Substitutions in a nanobody designed against ammonia monooxygenase

The target is ammonia monooxygenase from Bacteroidota, possibly a single domain of it: MTKFHEIKEGVFVFHCPGCNEIHIVDSRWTFNENVNTPTISPSLLVRYRHPKGHSNKNPAPLGYSGEYVEEVCHSFIKDGAIQFLPDCTHKMAGTTVDIPDFETLHPDWKDL

The starting nanobody, numbered sequentially along its chain, is: EVQLVESGGGLVQAGGSLRLSCVASGIDISDHFMAWYRQPPGNERDWVATIIDTKIAYADSVKGRFTVSRDNAKNTLYLQMNSLEPEDTATYYCWDIDNFIWGQGTLVTVSS

The structures and binding effects described here, however plausible, are computed predictions and not measurements.

The first mutant combines T50D and D53G in the binder's CDR2, and predicted binding drops. The pair moves a negative charge from position 53 to 50, but neither design can be placed reliably on the target, so contacts offer no explanation. The starting design remains the reference, the best design so far and the parent of the next mutant.

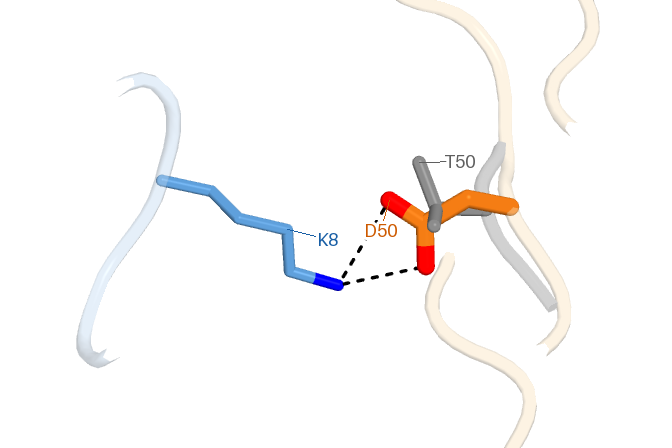
T50D near target K8, with the old binder laid onto the new pose, the old side chain gray, the new one orange and the target blue. In every panel, a dashed line is a polar contact in that particular model; the text goes by what most predictions agree on, which may be fewer bonds.

I97V in CDR3 is predicted to be unfavorable for binding. Valine is one carbon smaller than isoleucine, but the binding mode is uncertain with either, and the loss cannot be traced to a contact.

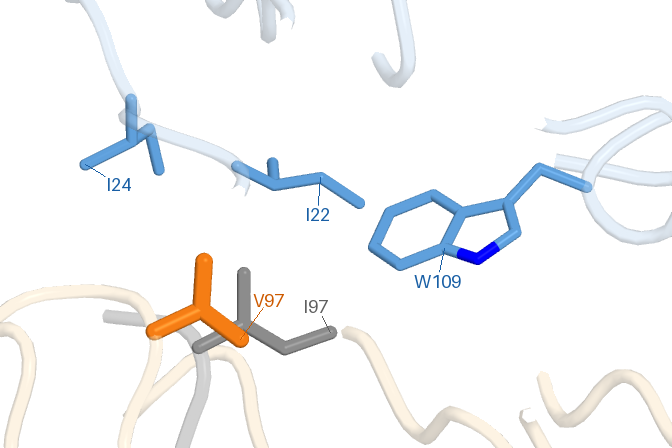
I97V with target I22, I24 and W109.

With I52R installed in CDR2, the nanobody is expected to be an inferior binder. A branched hydrophobic side chain becomes long and positively charged, again with no dependable pose to interpret.

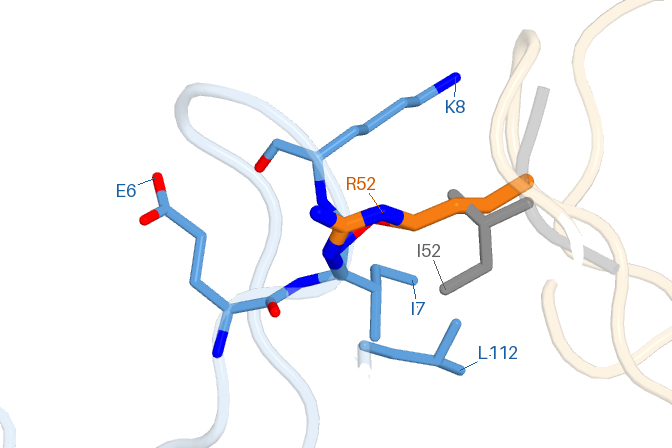
I52R with target E6, I7, K8 and L112.

Checked in silico, D53W in CDR2 looks like a downgrade. A bulky indole replaces a small carboxylate, and the binder's placement stays unresolved, leaving the cause unknown.

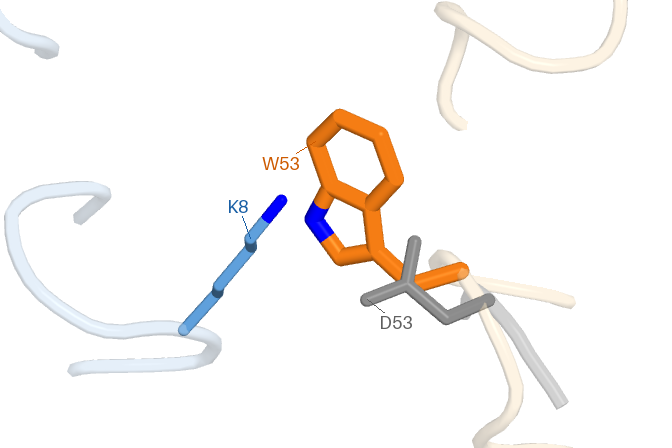
D53W with target K8.

When F100M is tried in CDR3, modelled binding holds steady. Methionine keeps the position hydrophobic without a ring, though its contacts cannot be assigned. The starting design is still the reference.

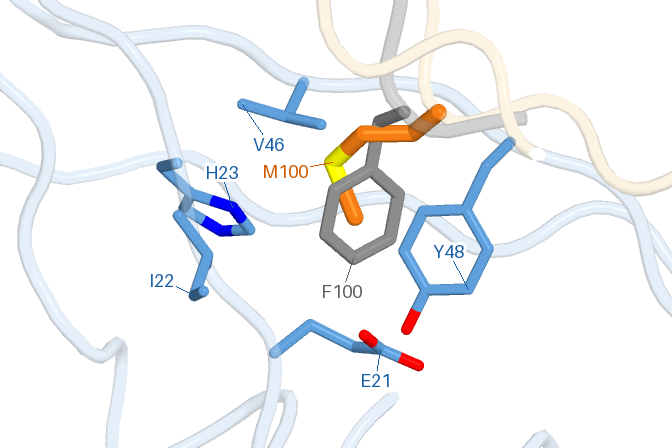
F100M with target E21, I22, H23, V46 and Y48.

H32D in CDR1 together with I56T in CDR2 is favorable for predicted binding. The nanobody now takes up a defined pose, yet neither new residue touches the target consistently. Both make the binder's surface more polar, but direct contacts do not explain the gain, and neither can be credited alone. This double mutant becomes the reference.

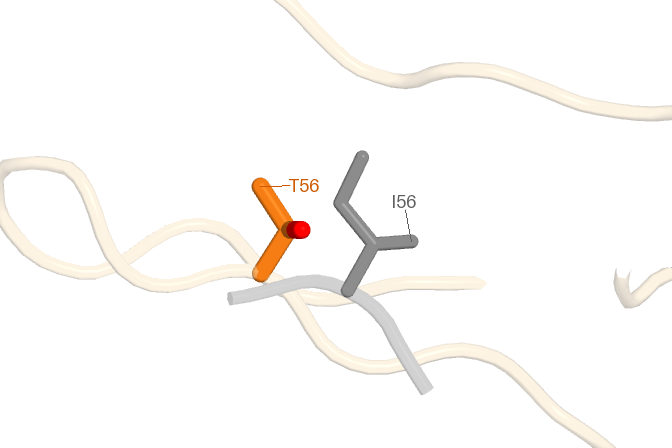
I56T, with no target residue near enough to draw.

With D98N in CDR3, the nanobody is predicted to be a superior binder. D98 lies near the like charge of target D26, whereas the neutral N98 rests against target I24, so relief of repulsion is a likely cause. Elsewhere, binder T50 meets target W109, although binder W95 leaves target I22 and binder D60 approaches the similarly charged target D108. D98N is carried forward.

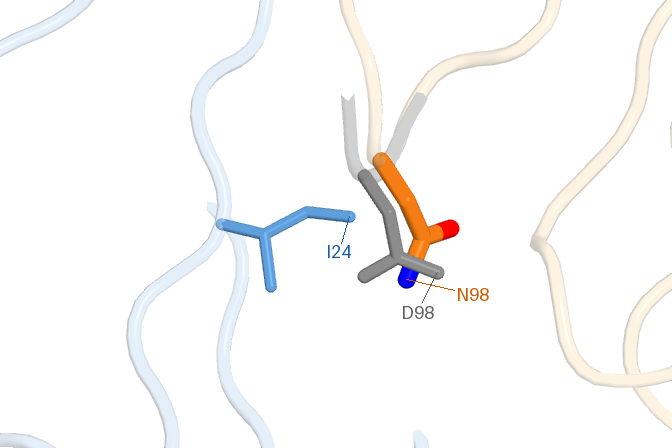
D98N with target I24.

In silico, D53L in CDR2 combined with F100A in CDR3 looks like a large downgrade. In the reference, D53 forms a salt bridge with target K8, and F100 lies against target E21, H23, V46 and Y48. The mutant lacks both the charge and the ring, and no longer has a reliable pose. Either loss, or both, could be responsible.

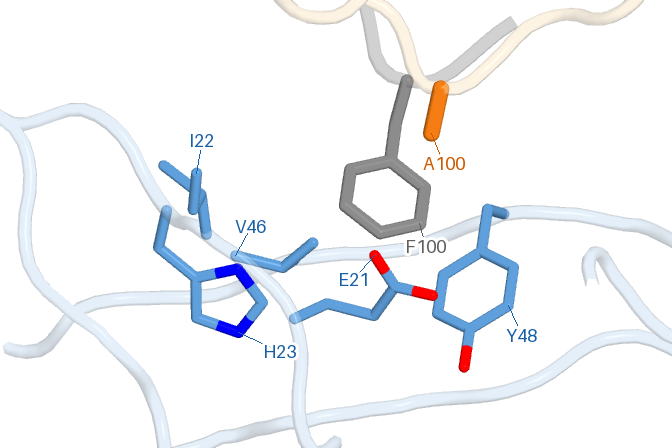
F100A with target E21, I22, H23, V46 and Y48.

On trying F100H, predicted binding stays about level. Histidine keeps the contacts with target H23, V46 and Y48 and gives up the one with E21, suggesting that a more polar ring can serve this patch. The reference keeps F100.

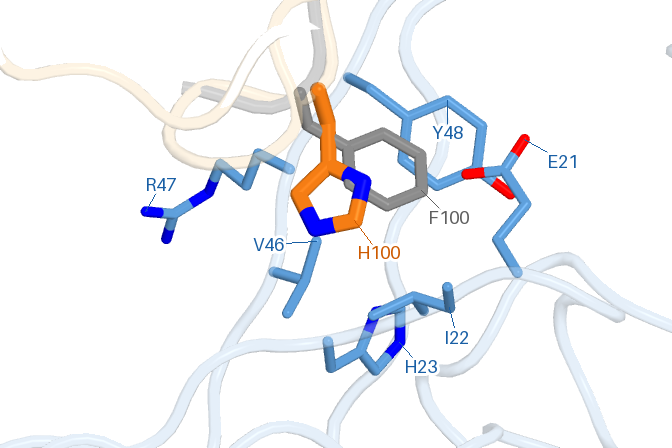
F100H with target E21, I22, H23, V46, R47 and Y48.

F33W in CDR1 is computed to be unfavorable for binding. F33 touches target I7, V11 and I24, and tryptophan adds K8 and V13. Binder Q39, E44 and W95 gain contacts with target N56, K57 and I22, respectively, but binder K63 loses its salt bridge to target D111, and binder N98 leaves target I24. The larger ring may push the binder into a poorer fit despite the added contacts.

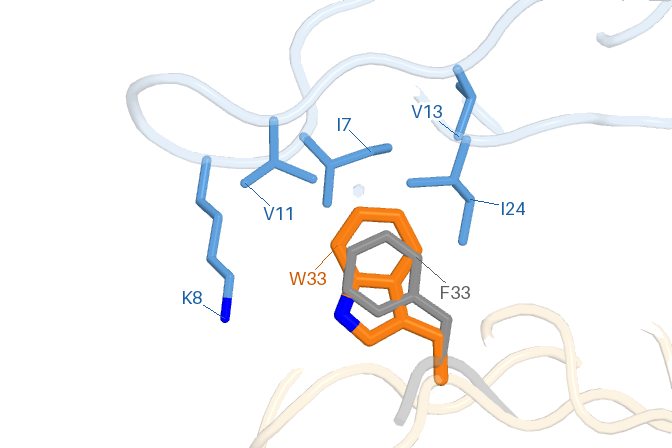
F33W with target I7, K8, V11, V13 and I24.

With F33L in place, the nanobody is expected to be a far superior binder. Leucine keeps target I7 and I24 and exchanges V11 for W109. Binder framework residue R45 now lies against target K57 and hydrogen-bonds to the backbone of target N56 and K57, while binder K63 and I97 lose target D111 and I24, respectively. A smaller aliphatic side chain may let the whole binder seat better. This mutant becomes the reference.

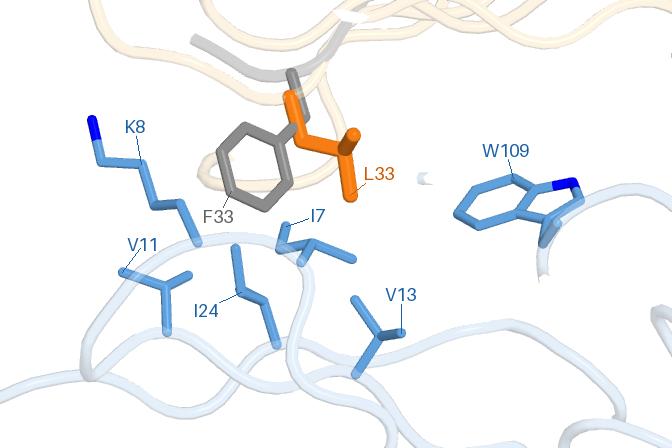
F33L with target I7, K8, V11, V13, I24 and W109.

Checked computationally on this reference, D53W looks like a large downgrade. Tryptophan still touches target K8 but cannot form aspartate's salt bridge, which probably accounts for much of the loss. Binder R45 also loses target K57 and the backbone of N56. Its new hydrogen bond elsewhere on N56 and a contact between binder T91 and target L62 do not appear to compensate.

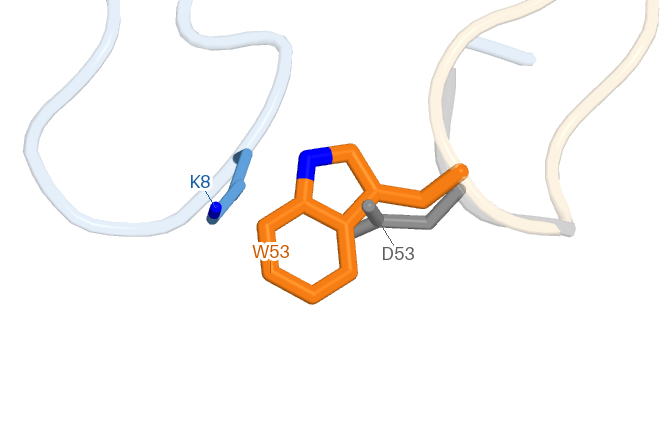
D53W with target K8.

When T50R is tried in CDR2, modelled binding is essentially unchanged. Arginine retains threonine's contacts with target W109 and L112 and adds a salt bridge to target D108 and a hydrogen bond to its backbone. Binder D60 moves away from that acid, but binder W47 loses target W109. That loss, or the cost of ordering a long side chain, may offset the gains. The reference keeps T50.

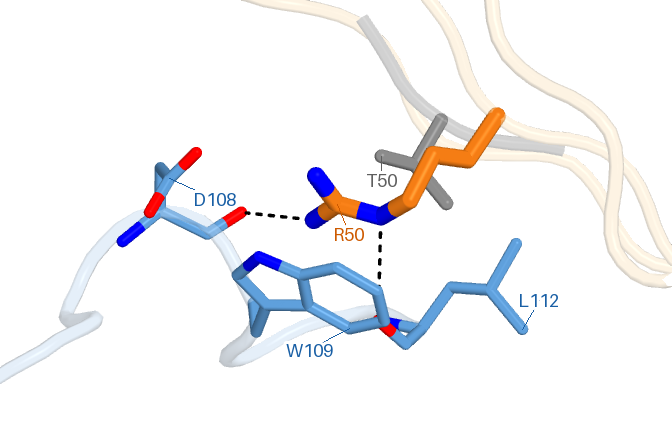
T50R with target D108, W109 and L112.

F100Y is predicted to be neutral for binding. Like histidine, tyrosine holds target H23, V46 and Y48 but not E21. Its hydroxyl brings no evident benefit, and F100 stays.

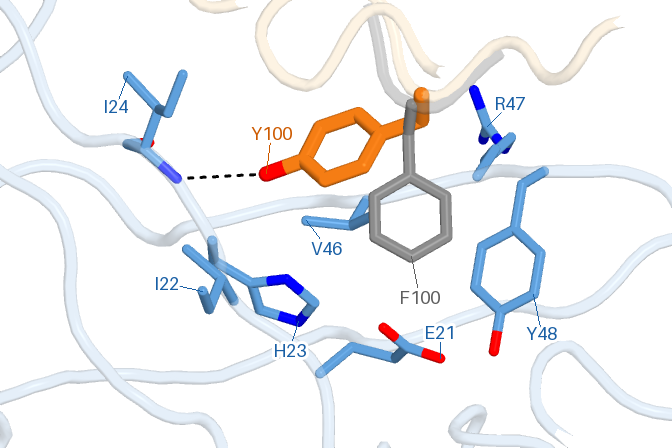
F100Y with target E21, I22, H23, I24, V46, R47 and Y48.

Carrying A57S in CDR2, the nanobody is predicted to be an inferior binder. Serine preserves alanine's contact with target L112 and adds a hydrogen bond to the backbone of target D108, while binder K63 and T91 gain target D111 and L62. These contacts do not explain the decline, though stripping water from the hydroxyl may cost more than its bond returns.

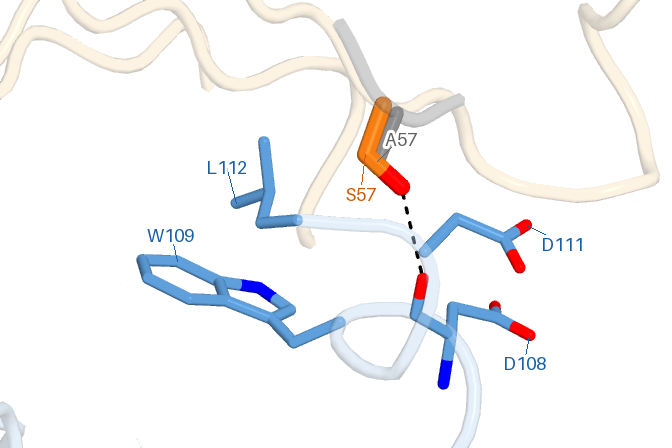
A57S with target D108, W109, D111 and L112.

In silico, the CDR1 pair D31E and L33Y looks like a severe downgrade. D31 only grazes target K8, and E31 has no lasting partner. Tyrosine keeps target I7 and I24 and adds K8 and V11, but loses W109. Binder R45 also lets go of target K57, and binder I52 of target K8. The result fits a preference for leucine over rings at position 33, although D31E may contribute.

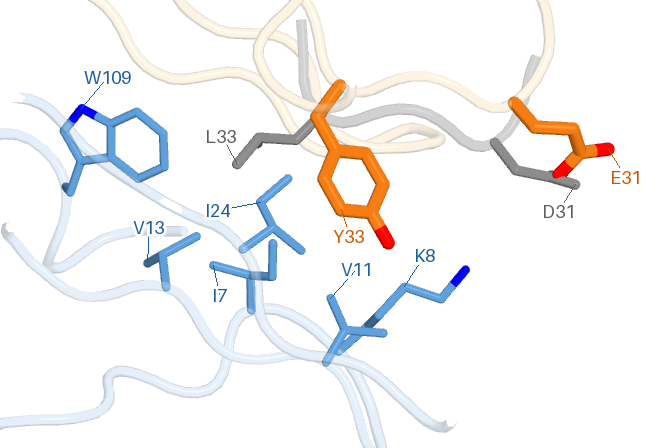
L33Y and D31E with target I7, K8, V11, V13, I24 and W109.

On trying I52Y in CDR2, computed binding drops. Isoleucine touches target K8, and tyrosine reaches I7 as well. However, the salt bridge from binder D53 to target K8 breaks and binder R45 releases target K57, suggesting that the ring displaces interactions worth more than those it adds.

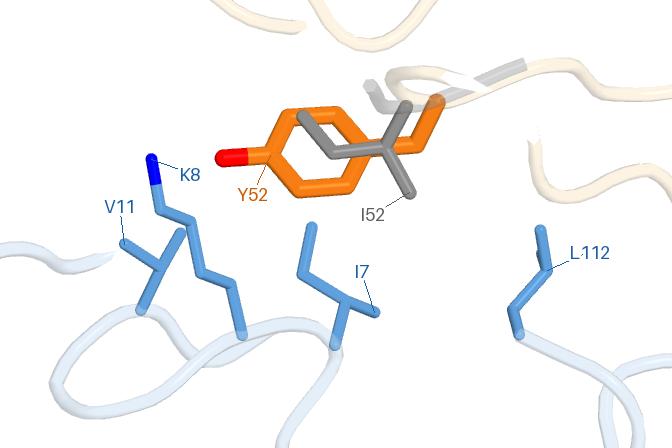
I52Y with target I7, K8, V11 and L112.

W95N in CDR3 is unfavorable for modelled binding. W95 only brushes target E21 and I22, and asparagine makes no persistent contact. Binder R45 nevertheless loses its hold on target N56 and K57, so the tryptophan may act indirectly by supporting the binder's shape or orientation.

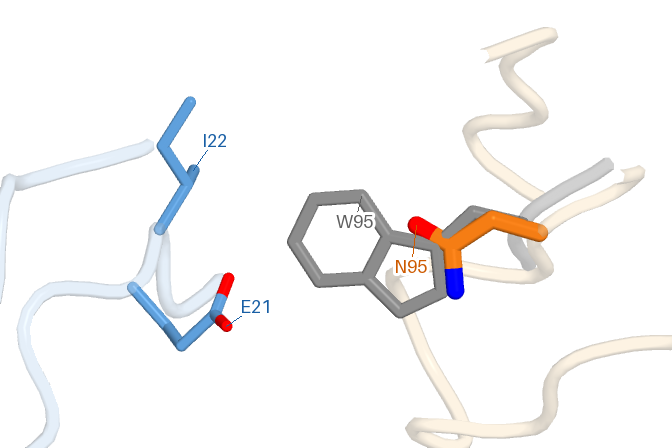
W95N with target E21 and I22.

With D53E installed, the nanobody is expected to be an equivalent binder. Glutamate gives up close packing against target K8 but keeps the salt bridge, suggesting that charge matters more here than length. The reference keeps D53.

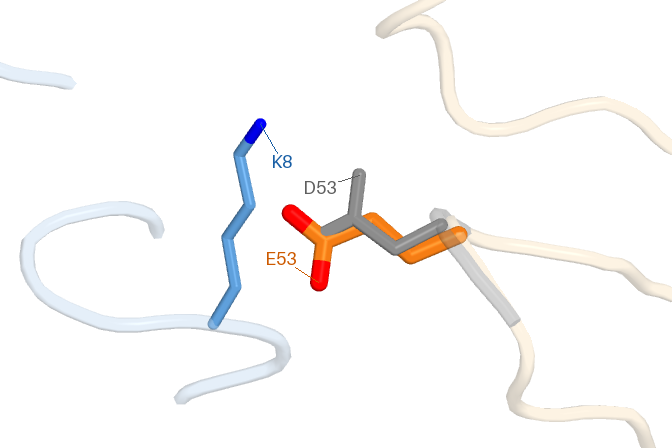
D53E with target K8.

The best design overall carries H32D, F33L, I56T and D98N. It is predicted to bind far better than the starting nanobody, through an interface modelled with moderate confidence.

Its sequence is: EVQLVESGGGLVQAGGSLRLSCVASGIDISDDLMAWYRQPPGNERDWVATIIDTKTAYADSVKGRFTVSRDNAKNTLYLQMNSLEPEDTATYYCWDINNFIWGQGTLVTVSS

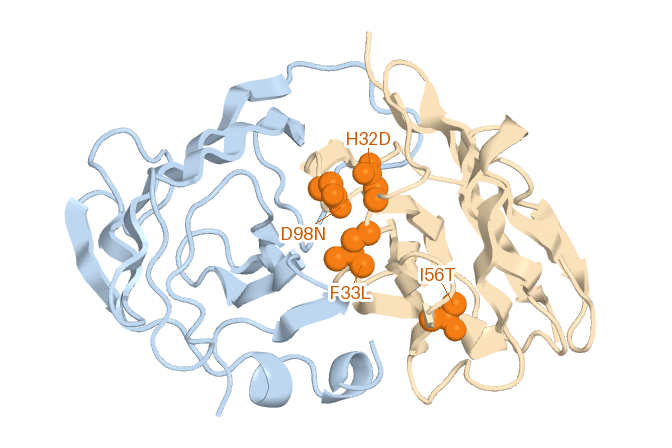
The final complex, with the target pale blue, the binder pale orange and the side chains that differ from the start as orange spheres.

For this target, the predictions favor a compact hydrophobic side chain at binder position 33, where leucine meets target I7, I24 and W109, and an acid at 53 to pair with target K8. They favor neutral asparagine over aspartate at 98, beside target I24 and near the acidic D26. At 100, phenylalanine, histidine and tyrosine serve about equally against target H23, V46 and Y48. Methionine is also tolerated in the starting design, so a ring may not be essential. D32 and T56 are supported only as a pair.

Around these positions, binder W47, T50, A57 and I97 cover the target's D108, W109 and L112 patch, while binder Q39, E44, R45 and Y93 engage its N56 to P59 loop. The backbone hydrogen bond from binder R45 to target K57 appears worth preserving, since several poorer mutants lose it. The predictions argue against aromatic rings at 33, larger residues at 52, removal of the charge at 53, serine at 57 and asparagine in place of W95. Added contacts alone are a poor guide, as several mutants gain them with no improvement in predicted binding.